A phenylalanine sits on a strand of the target, a DUF503 domain-containing protein from the Terrabacteria group, in a site formed by strands and a neighbouring helix. The binder is a nanobody, numbered sequentially along its chain. Every structure and every shift in binding described here comes from computation, with no measurement to confirm it.

Target sequence: MPAFVGLLTIDLQIPGASTLKQKRSAVKSLRERLVRQFSASVAETDQLDDPRRATLAVACVSGDKKHVEKVLANIEAAACRDRDVIVEGAFAEIL

Starting nanobody: QVQLQESGGGLVQAGGSLRLSCAASGRTISTYTMGWFRQAPGKEREFVTAILPPDDITNYADSVKGRFTISRDNAKNTAYLQMNSLKPEDTAVYYCAGYLLDFGRTPEPYPYWGQGTQVTVSS

Here is the predicted structure of the unmutated complex.
Amino acid sequence: MPAFVGLLTIDLQIPGASTLKQKRSAVKSLRERLVRQFSASVAETDQLDDPRRATLAVACVSGDKKHVEKVLANIEAAACRDRDVIVEGAFAEIL
Amino acid sequence: QVQLQESGGGLVQAGGSLRLSCAASGRTISTYTMGWFRQAPGKEREFVTAILPPDDITNYADSVKGRFTISRDNAKNTAYLQMNSLKPEDTAVYYCAGYLLDFGRTPEPYPYWGQGTQVTVSS
């Protein structure tokens, strides 16, 4: 049985950040929460030099495609609830 | 495909209010994230707000928090942007946009856009 891998890309604005250090703190906090809550792999993959923006890539794996889809949707929702970031948009794919 | 059409733009004095509408056709918007963006002359398009299904979680750009409210009416297939306490710097073309997580069908965050509606705030 093949495993299903989902990749979610989330575009973020960090309105409280004016330096890269401030951005990294907010992004790190969000990333650690998502890893802990969803057992997902999370990395910042774009906008690394912009103190006001970040792009997160999120991966999860399961033998159940619908489970992957549900987890990724829940991760997007959790990111939207974070107080320190603004989710501007997201997209996902099953690899 | 969903098609989006904005309305409700116009000229308003500073401190005034406007309500923008984004009527959707082709598909129901109940499962879509709906967003508003704006673009002032000579500036990049910027995020204003979005509302996410099914819980209708809302996000706002800092520049509009407390003044703007996004909502949707799924029965009318329409999203709204209530804009209060308008300032001259809110002057822009406002665009409605939408997406849903479709897992590979649409490889970009907001594939669906309206044509825009002009909002002009005079001092």

Each step makes replacements in the working design, the best nanobody so far, and is compared with it.

## Step 1: positions 99 and 106

Would Y to F at position 99, with T to S at position 106, make the binder better? Probably not; predicted binding looks far worse. The binder's Y99 hydrogen-bonds to the target's E76 and A90 backbone, while T106 only grazes target F91. The variant has no reliable pose. Losing the tyrosine hydroxyl is a plausible cause, though untested alone.

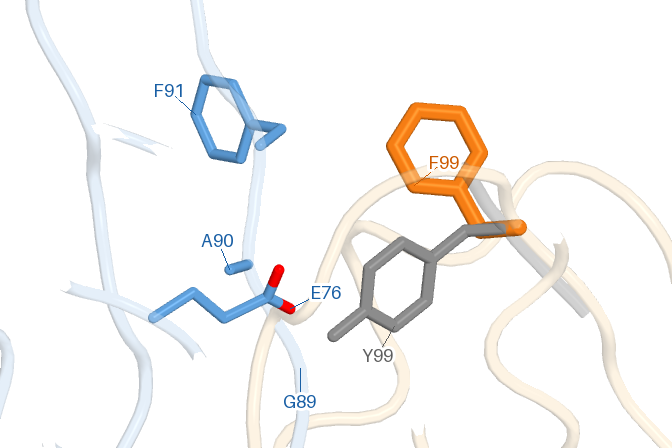
Y to F at position 99, overlaid on the earlier pose near target E76 and A90, with the old side chain gray, the new orange and target residues blue. Each close-up shows one of several predicted models, with close polar atoms joined by dashes; the description keeps to bonds found in a majority of the models.

## Step 2: positions 101 and 107

Does L to M at position 101, with P to Y at position 107, help or hurt? It hurts predicted binding greatly. In CDR3, L101 nestles against target L8, A73, A90 and F91, while P107 skims F91. No dependable complex emerges, and either replacement could be responsible.

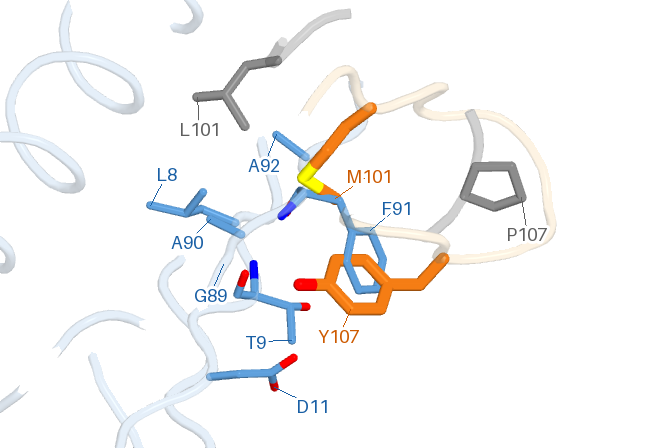
L to M at position 101 and P to Y at position 107, overlaid on the earlier pose near target L8, A90 and F91.

## Step 3: position 108

Would you expect E to D at position 108 to help the binder engage the target? No, it is predicted to hinder engagement. Either acid only brushes target F91, so direct contact explains little. Elsewhere, binder P107 settles onto F91, but I57 leaves target C80 and G104 loses its backbone hydrogen bond to target A92, suggesting a shift in the loops.

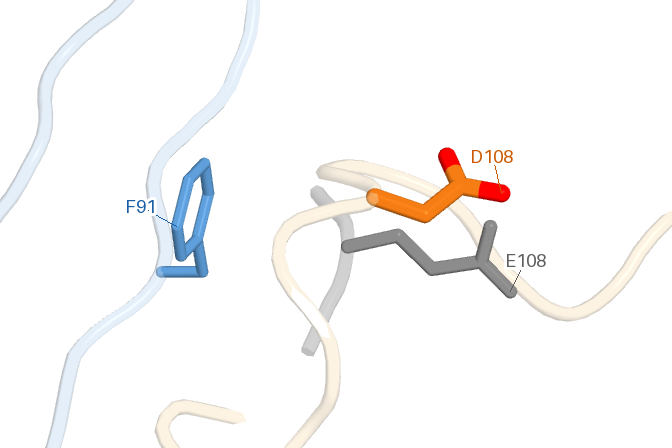
E to D at position 108, beside target F91.

## Step 4: positions 101 and 109

Is L to S at position 101, with P to V at position 109, a gain or a loss? Seemingly a large loss in predicted binding, with no credible pose. Serine is too small and polar to mimic leucine's hydrophobic contact, while valine replaces a proline resting on target G89 and F91. Both may contribute.

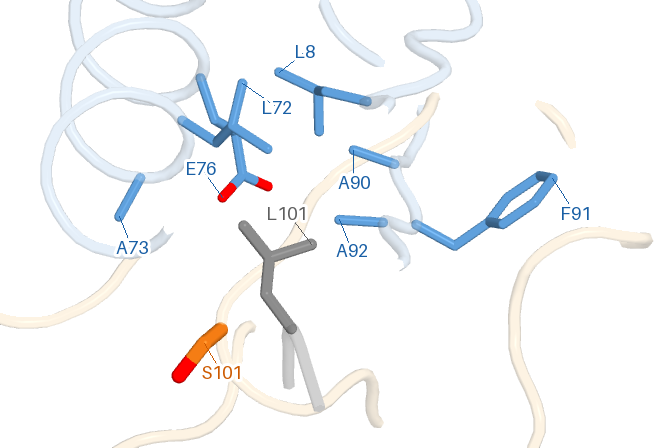
L to S at position 101, overlaid on the earlier pose near target L8, A73 and F91.

## Step 5: positions 107 and 110

Would one anticipate weaker binding from P to I at position 107, with Y to L at position 110? Yes, much weaker binding is predicted. P107 contributes little contact, but Y110 lies against target E88 and G89 and hydrogen-bonds to the E88 backbone. Leucine's side chain cannot supply that bond, which may explain why the variant finds no reliable placement.

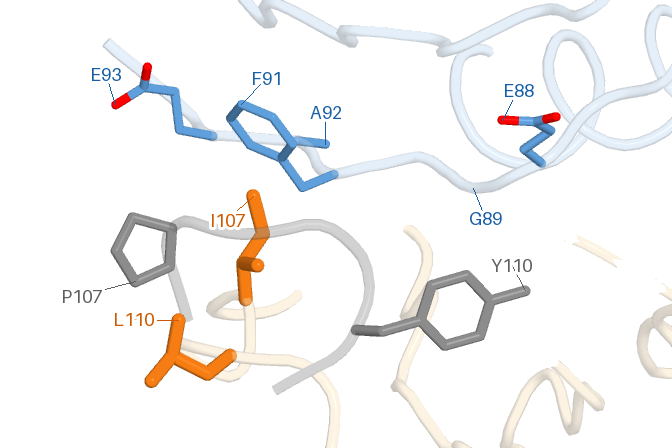
Y to L at position 110 and P to I at position 107, overlaid on the earlier pose near target E88, G89 and F91.

## Step 6: position 99

Would Y to R at position 99 make the binder better? Probably not; it looks worse in the prediction. Arginine forms a salt bridge with target E76 and still touches A90, but gives up tyrosine's G89 contact and bond to the A90 backbone. Binder L101 slips off target L8 and A90, and G104 loses its backbone bond. Charge pairing apparently cannot compensate for the poorer fit.

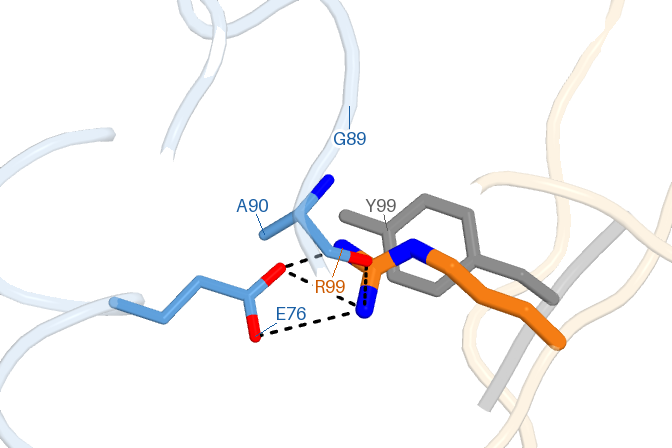
Y to R at position 99, beside target E76, G89 and A90.

## Step 7: positions 52 and 110

Does L to I at position 52, with Y to W at position 110, help or hurt? It hurts, by prediction. Tryptophan preserves tyrosine's contacts, whereas isoleucine in CDR2 keeps target C80 but loses E76. Binder I57 leaves target A77, and N59 and Y99 lose hydrogen bonds to the target backbone. Isoleucine's branching is the likelier culprit, though unproven.

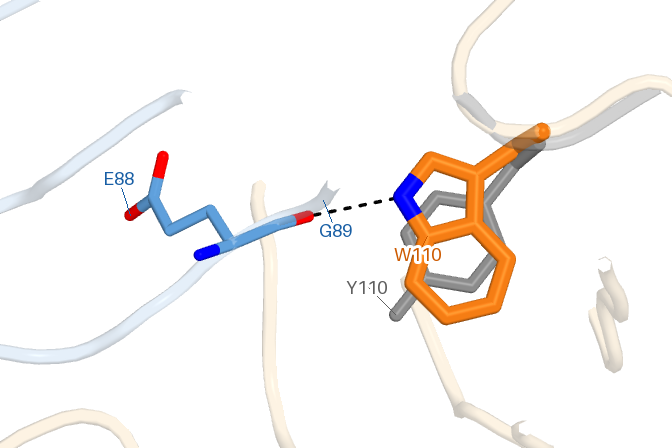
Y to W at position 110, beside target E88 and G89.

## Step 8: positions 57 and 110

Would you expect I to R at position 57, with Y to W at position 110, to aid engagement? No, it is predicted to hinder it severely, leaving no trustworthy pose. I57 rests on target A77, C80 and R81. Arginine would bring bulk and positive charge beside R81, a plausible mismatch.

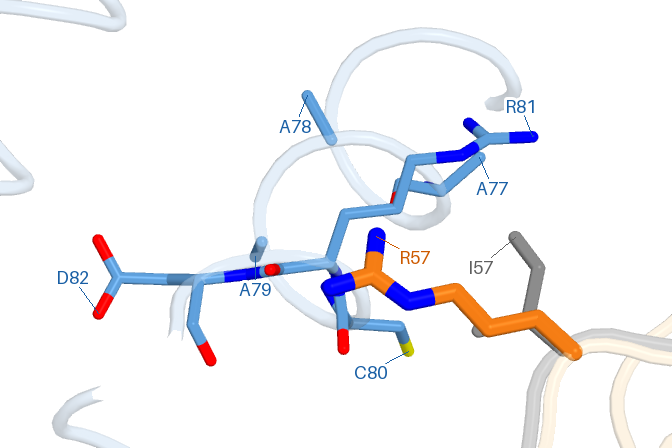
I to R at position 57, overlaid on the earlier pose near target A77, C80 and R81.

## Step 9: positions 103 and 109

Is F to R at position 103, with P to W at position 109, a gain or a loss? Seemingly a heavy loss in modelled binding. F103 spans target E69, L72, A92, E93 and I94, and P109 meets G89 and F91. With no convincing complex to inspect, the lost phenyl ring and the bulky tryptophan both remain suspects.

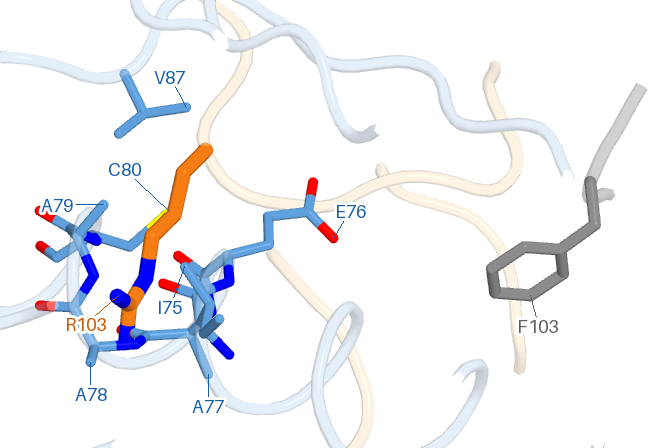
F to R at position 103, overlaid on the earlier pose, with target E76, C80 and V87 among the residues drawn.

## Step 10: position 101

Would one anticipate weaker binding from L to I at position 101? Yes, far weaker binding is predicted, with no dependable pose. Isoleucine matches leucine in size and hydrophobicity but branches nearer the backbone. The space among target L8, A73, A90 and F91 therefore seems selective for shape, which also fits the variants carrying methionine and serine.

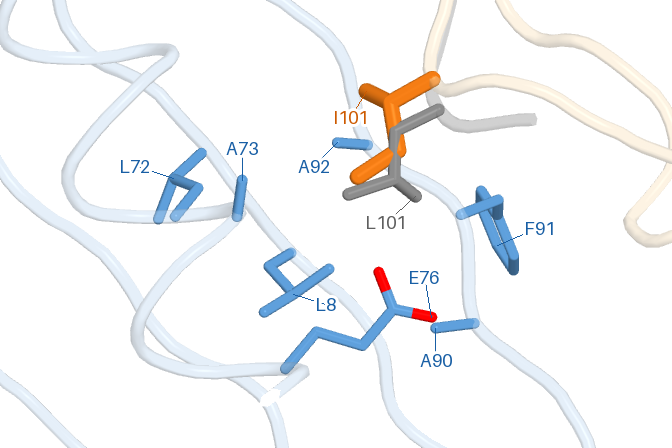
L to I at position 101, near target L8, A73, A90 and F91.

## Step 11: positions 100 and 104

Would L to R at position 100, with G to S at position 104, make the binder better? Probably not; predicted binding looks about unchanged. Neither residue at 100 steadily touches the target. Serine loses glycine's backbone bond to target A92 and merely grazes A92 and E93, so that bond may be dispensable. The starting nanobody remains the working design.

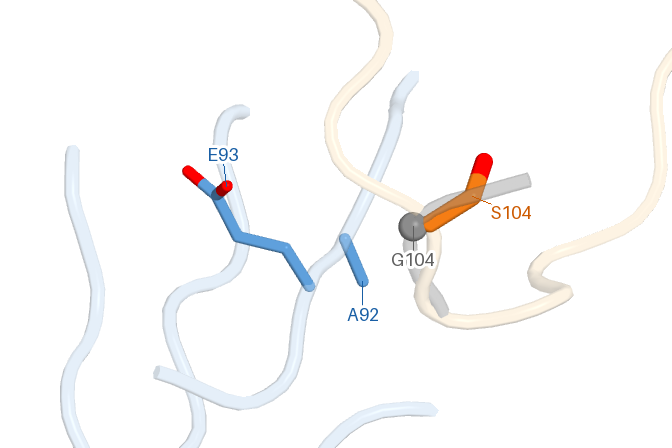
G to S at position 104, beside target A92 and E93.

## Step 12: positions 100 and 110

Does L to K at position 100, with Y to W at position 110, help or hurt? It helps predicted binding, and both replacements enter the working design. Lysine, like leucine, makes no steady contact. Tryptophan keeps the interactions with target E88 and G89, while binder Y99 loses its bond to the A90 backbone. These contacts do not explain the gain, but the result suggests tryptophan's partners caused the losses in steps 7 and 8.

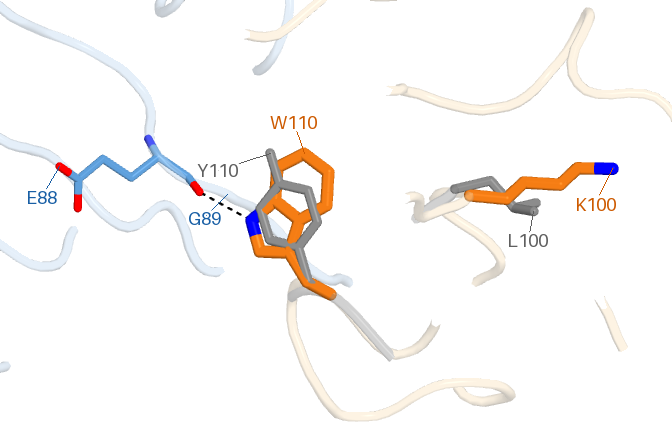
Y to W at position 110 and L to K at position 100, with target E88 and G89.

## Step 13: positions 55 and 107

Would you expect D to A at position 55, with P to R at position 107, to aid engagement? Yes, it is predicted to help, and both are carried forward. Alanine surrenders aspartate's salt bridge with target R81. Arginine, where proline only skimmed target F91, lies against that ring and forms a salt bridge with E93. The new contacts plausibly outweigh the loss, though neither replacement is tested alone.

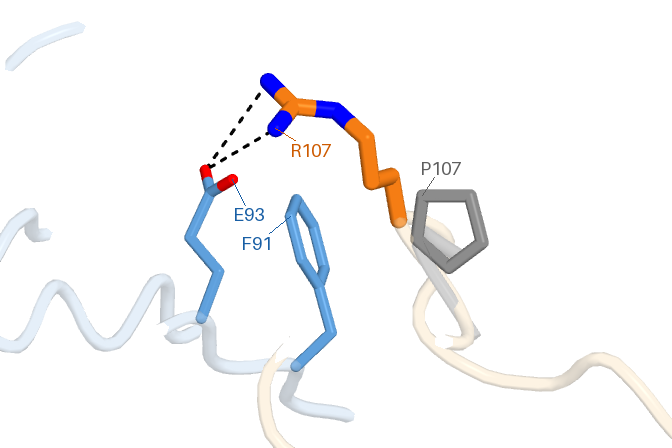
P to R at position 107, beside target F91 and E93.

## Step 14: positions 52 and 59

Is L to I at position 52, with N to K at position 59, a gain or a loss? Seemingly a large predicted loss, without a reliable pose. L52 covers target E76 and C80, and N59 touches I86. Isoleucine at 52 again accompanies a setback, but the long, charged lysine may also fit badly.

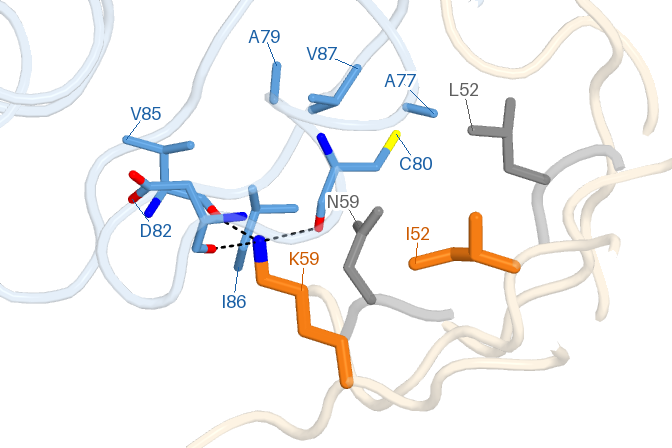
N to K at position 59 and L to I at position 52, near target C80, I86 and V87.

## Step 15: positions 52 and 103

Would one anticipate weaker binding from L to F at position 52, with F to R at position 103? Yes, weaker binding is predicted. F52 keeps leucine's contacts and adds target V87. R103 retains target E93 and I94 but loses E69, L72 and the backbone bond to A92, and approaches the like-charged K65. That probably outweighs the extra contacts binder Y99 and L101 make.

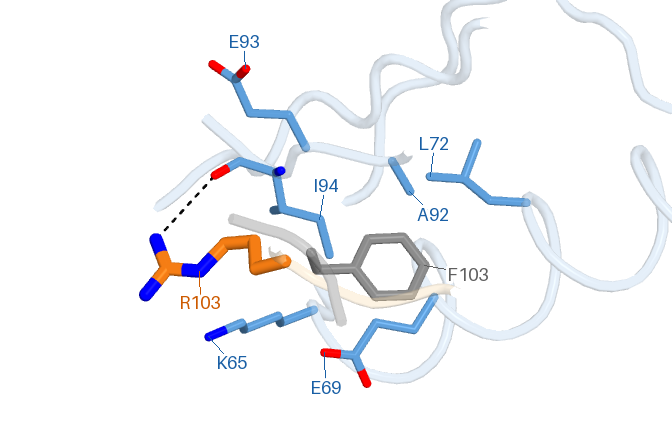
F to R at position 103, near target K65, L72, E93 and I94.

## Step 16: positions 57 and 103

Would I to L at position 57, with F to Y at position 103, make the binder better? Probably not; predicted binding looks much the same, so neither is kept. Leucine lets go of target C80, which binder N59 picks up. Tyrosine loses target L72 but hydrogen-bonds to the E69 backbone and keeps phenylalanine's other contacts. The exchanges appear to balance.

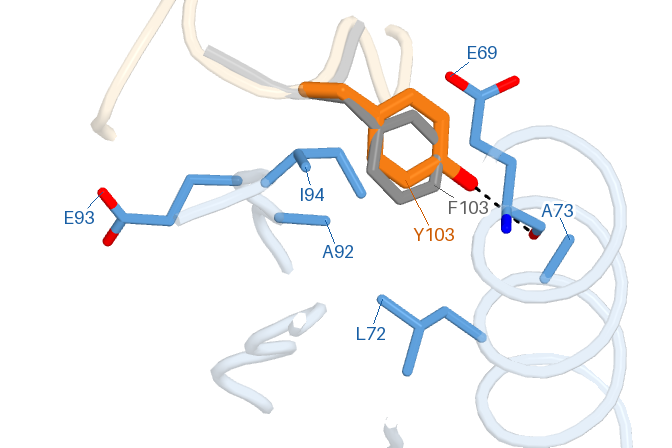
F to Y at position 103, near target E69, L72, A92 and I94.

## Step 17: position 109

Does P to Y at position 109 help or hurt? It helps predicted binding and joins the working design. Tyrosine keeps proline's contacts with target G89 and F91, adds A90, and reaches T9 and D11 on the neighbouring strand. Binder G104 loses its backbone bond to A92, but the broader coverage seems to more than compensate.

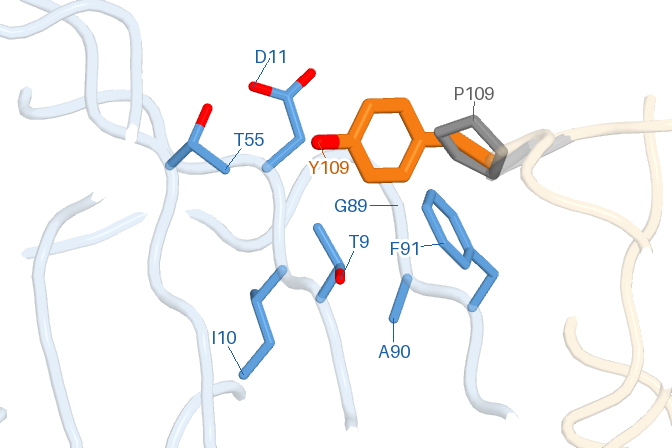
P to Y at position 109, beside target T9, D11, G89 and F91.

## The resulting design

The best design overall comes from step 17 and carries A55, K100, R107, Y109 and W110. It is predicted to bind far better than the starting nanobody, with a confidently modelled interface.

Final sequence: QVQLQESGGGLVQAGGSLRLSCAASGRTISTYTMGWFRQAPGKEREFVTAILPPADITNYADSVKGRFTISRDNAKNTAYLQMNSLKPEDTAVYYCAGYKLDFGRTREYWPYWGQGTQVTVSS

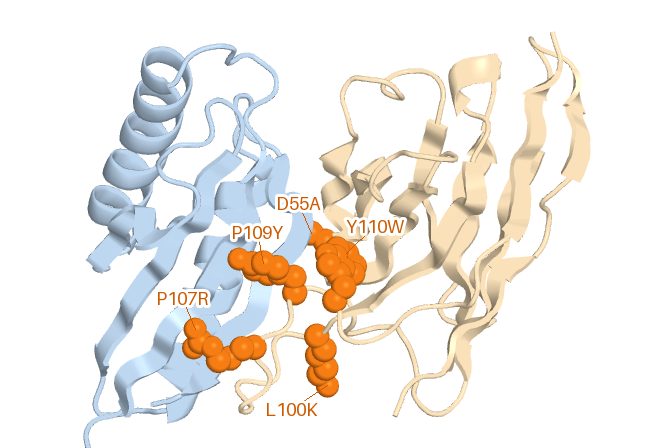
The final complex, with the target pale blue, the binder pale orange and side chains that differ from the start as orange spheres.

## What this target wants

The predictions favor a CDR3 that covers the target strand around F91 and reaches the adjacent helix. At its core, they favor leucine at binder position 101 against target L8 and F91, tyrosine at 99 bonding to E76, and an aromatic ring at 103 near E69 and I94. Along the strands, they favor tyrosine at 109, a hydrogen-bonding aromatic at 110 beside E88 and, less certainly, arginine at 107 paired with E93.

In CDR2, they favor leucine at 52 and isoleucine or leucine at 57 against the helix, with N59 beside target I86. The salt bridge from position 55 appears expendable, and position 100 accepts positive charge.

The clearest things to avoid are isoleucine at 101, arginine at 99 and aspartate at 108, each predicted to weaken binding on its own. Paired replacements also caution against arginine at 57 or 103, isoleucine at 52, phenylalanine at 99 and leucine at 110.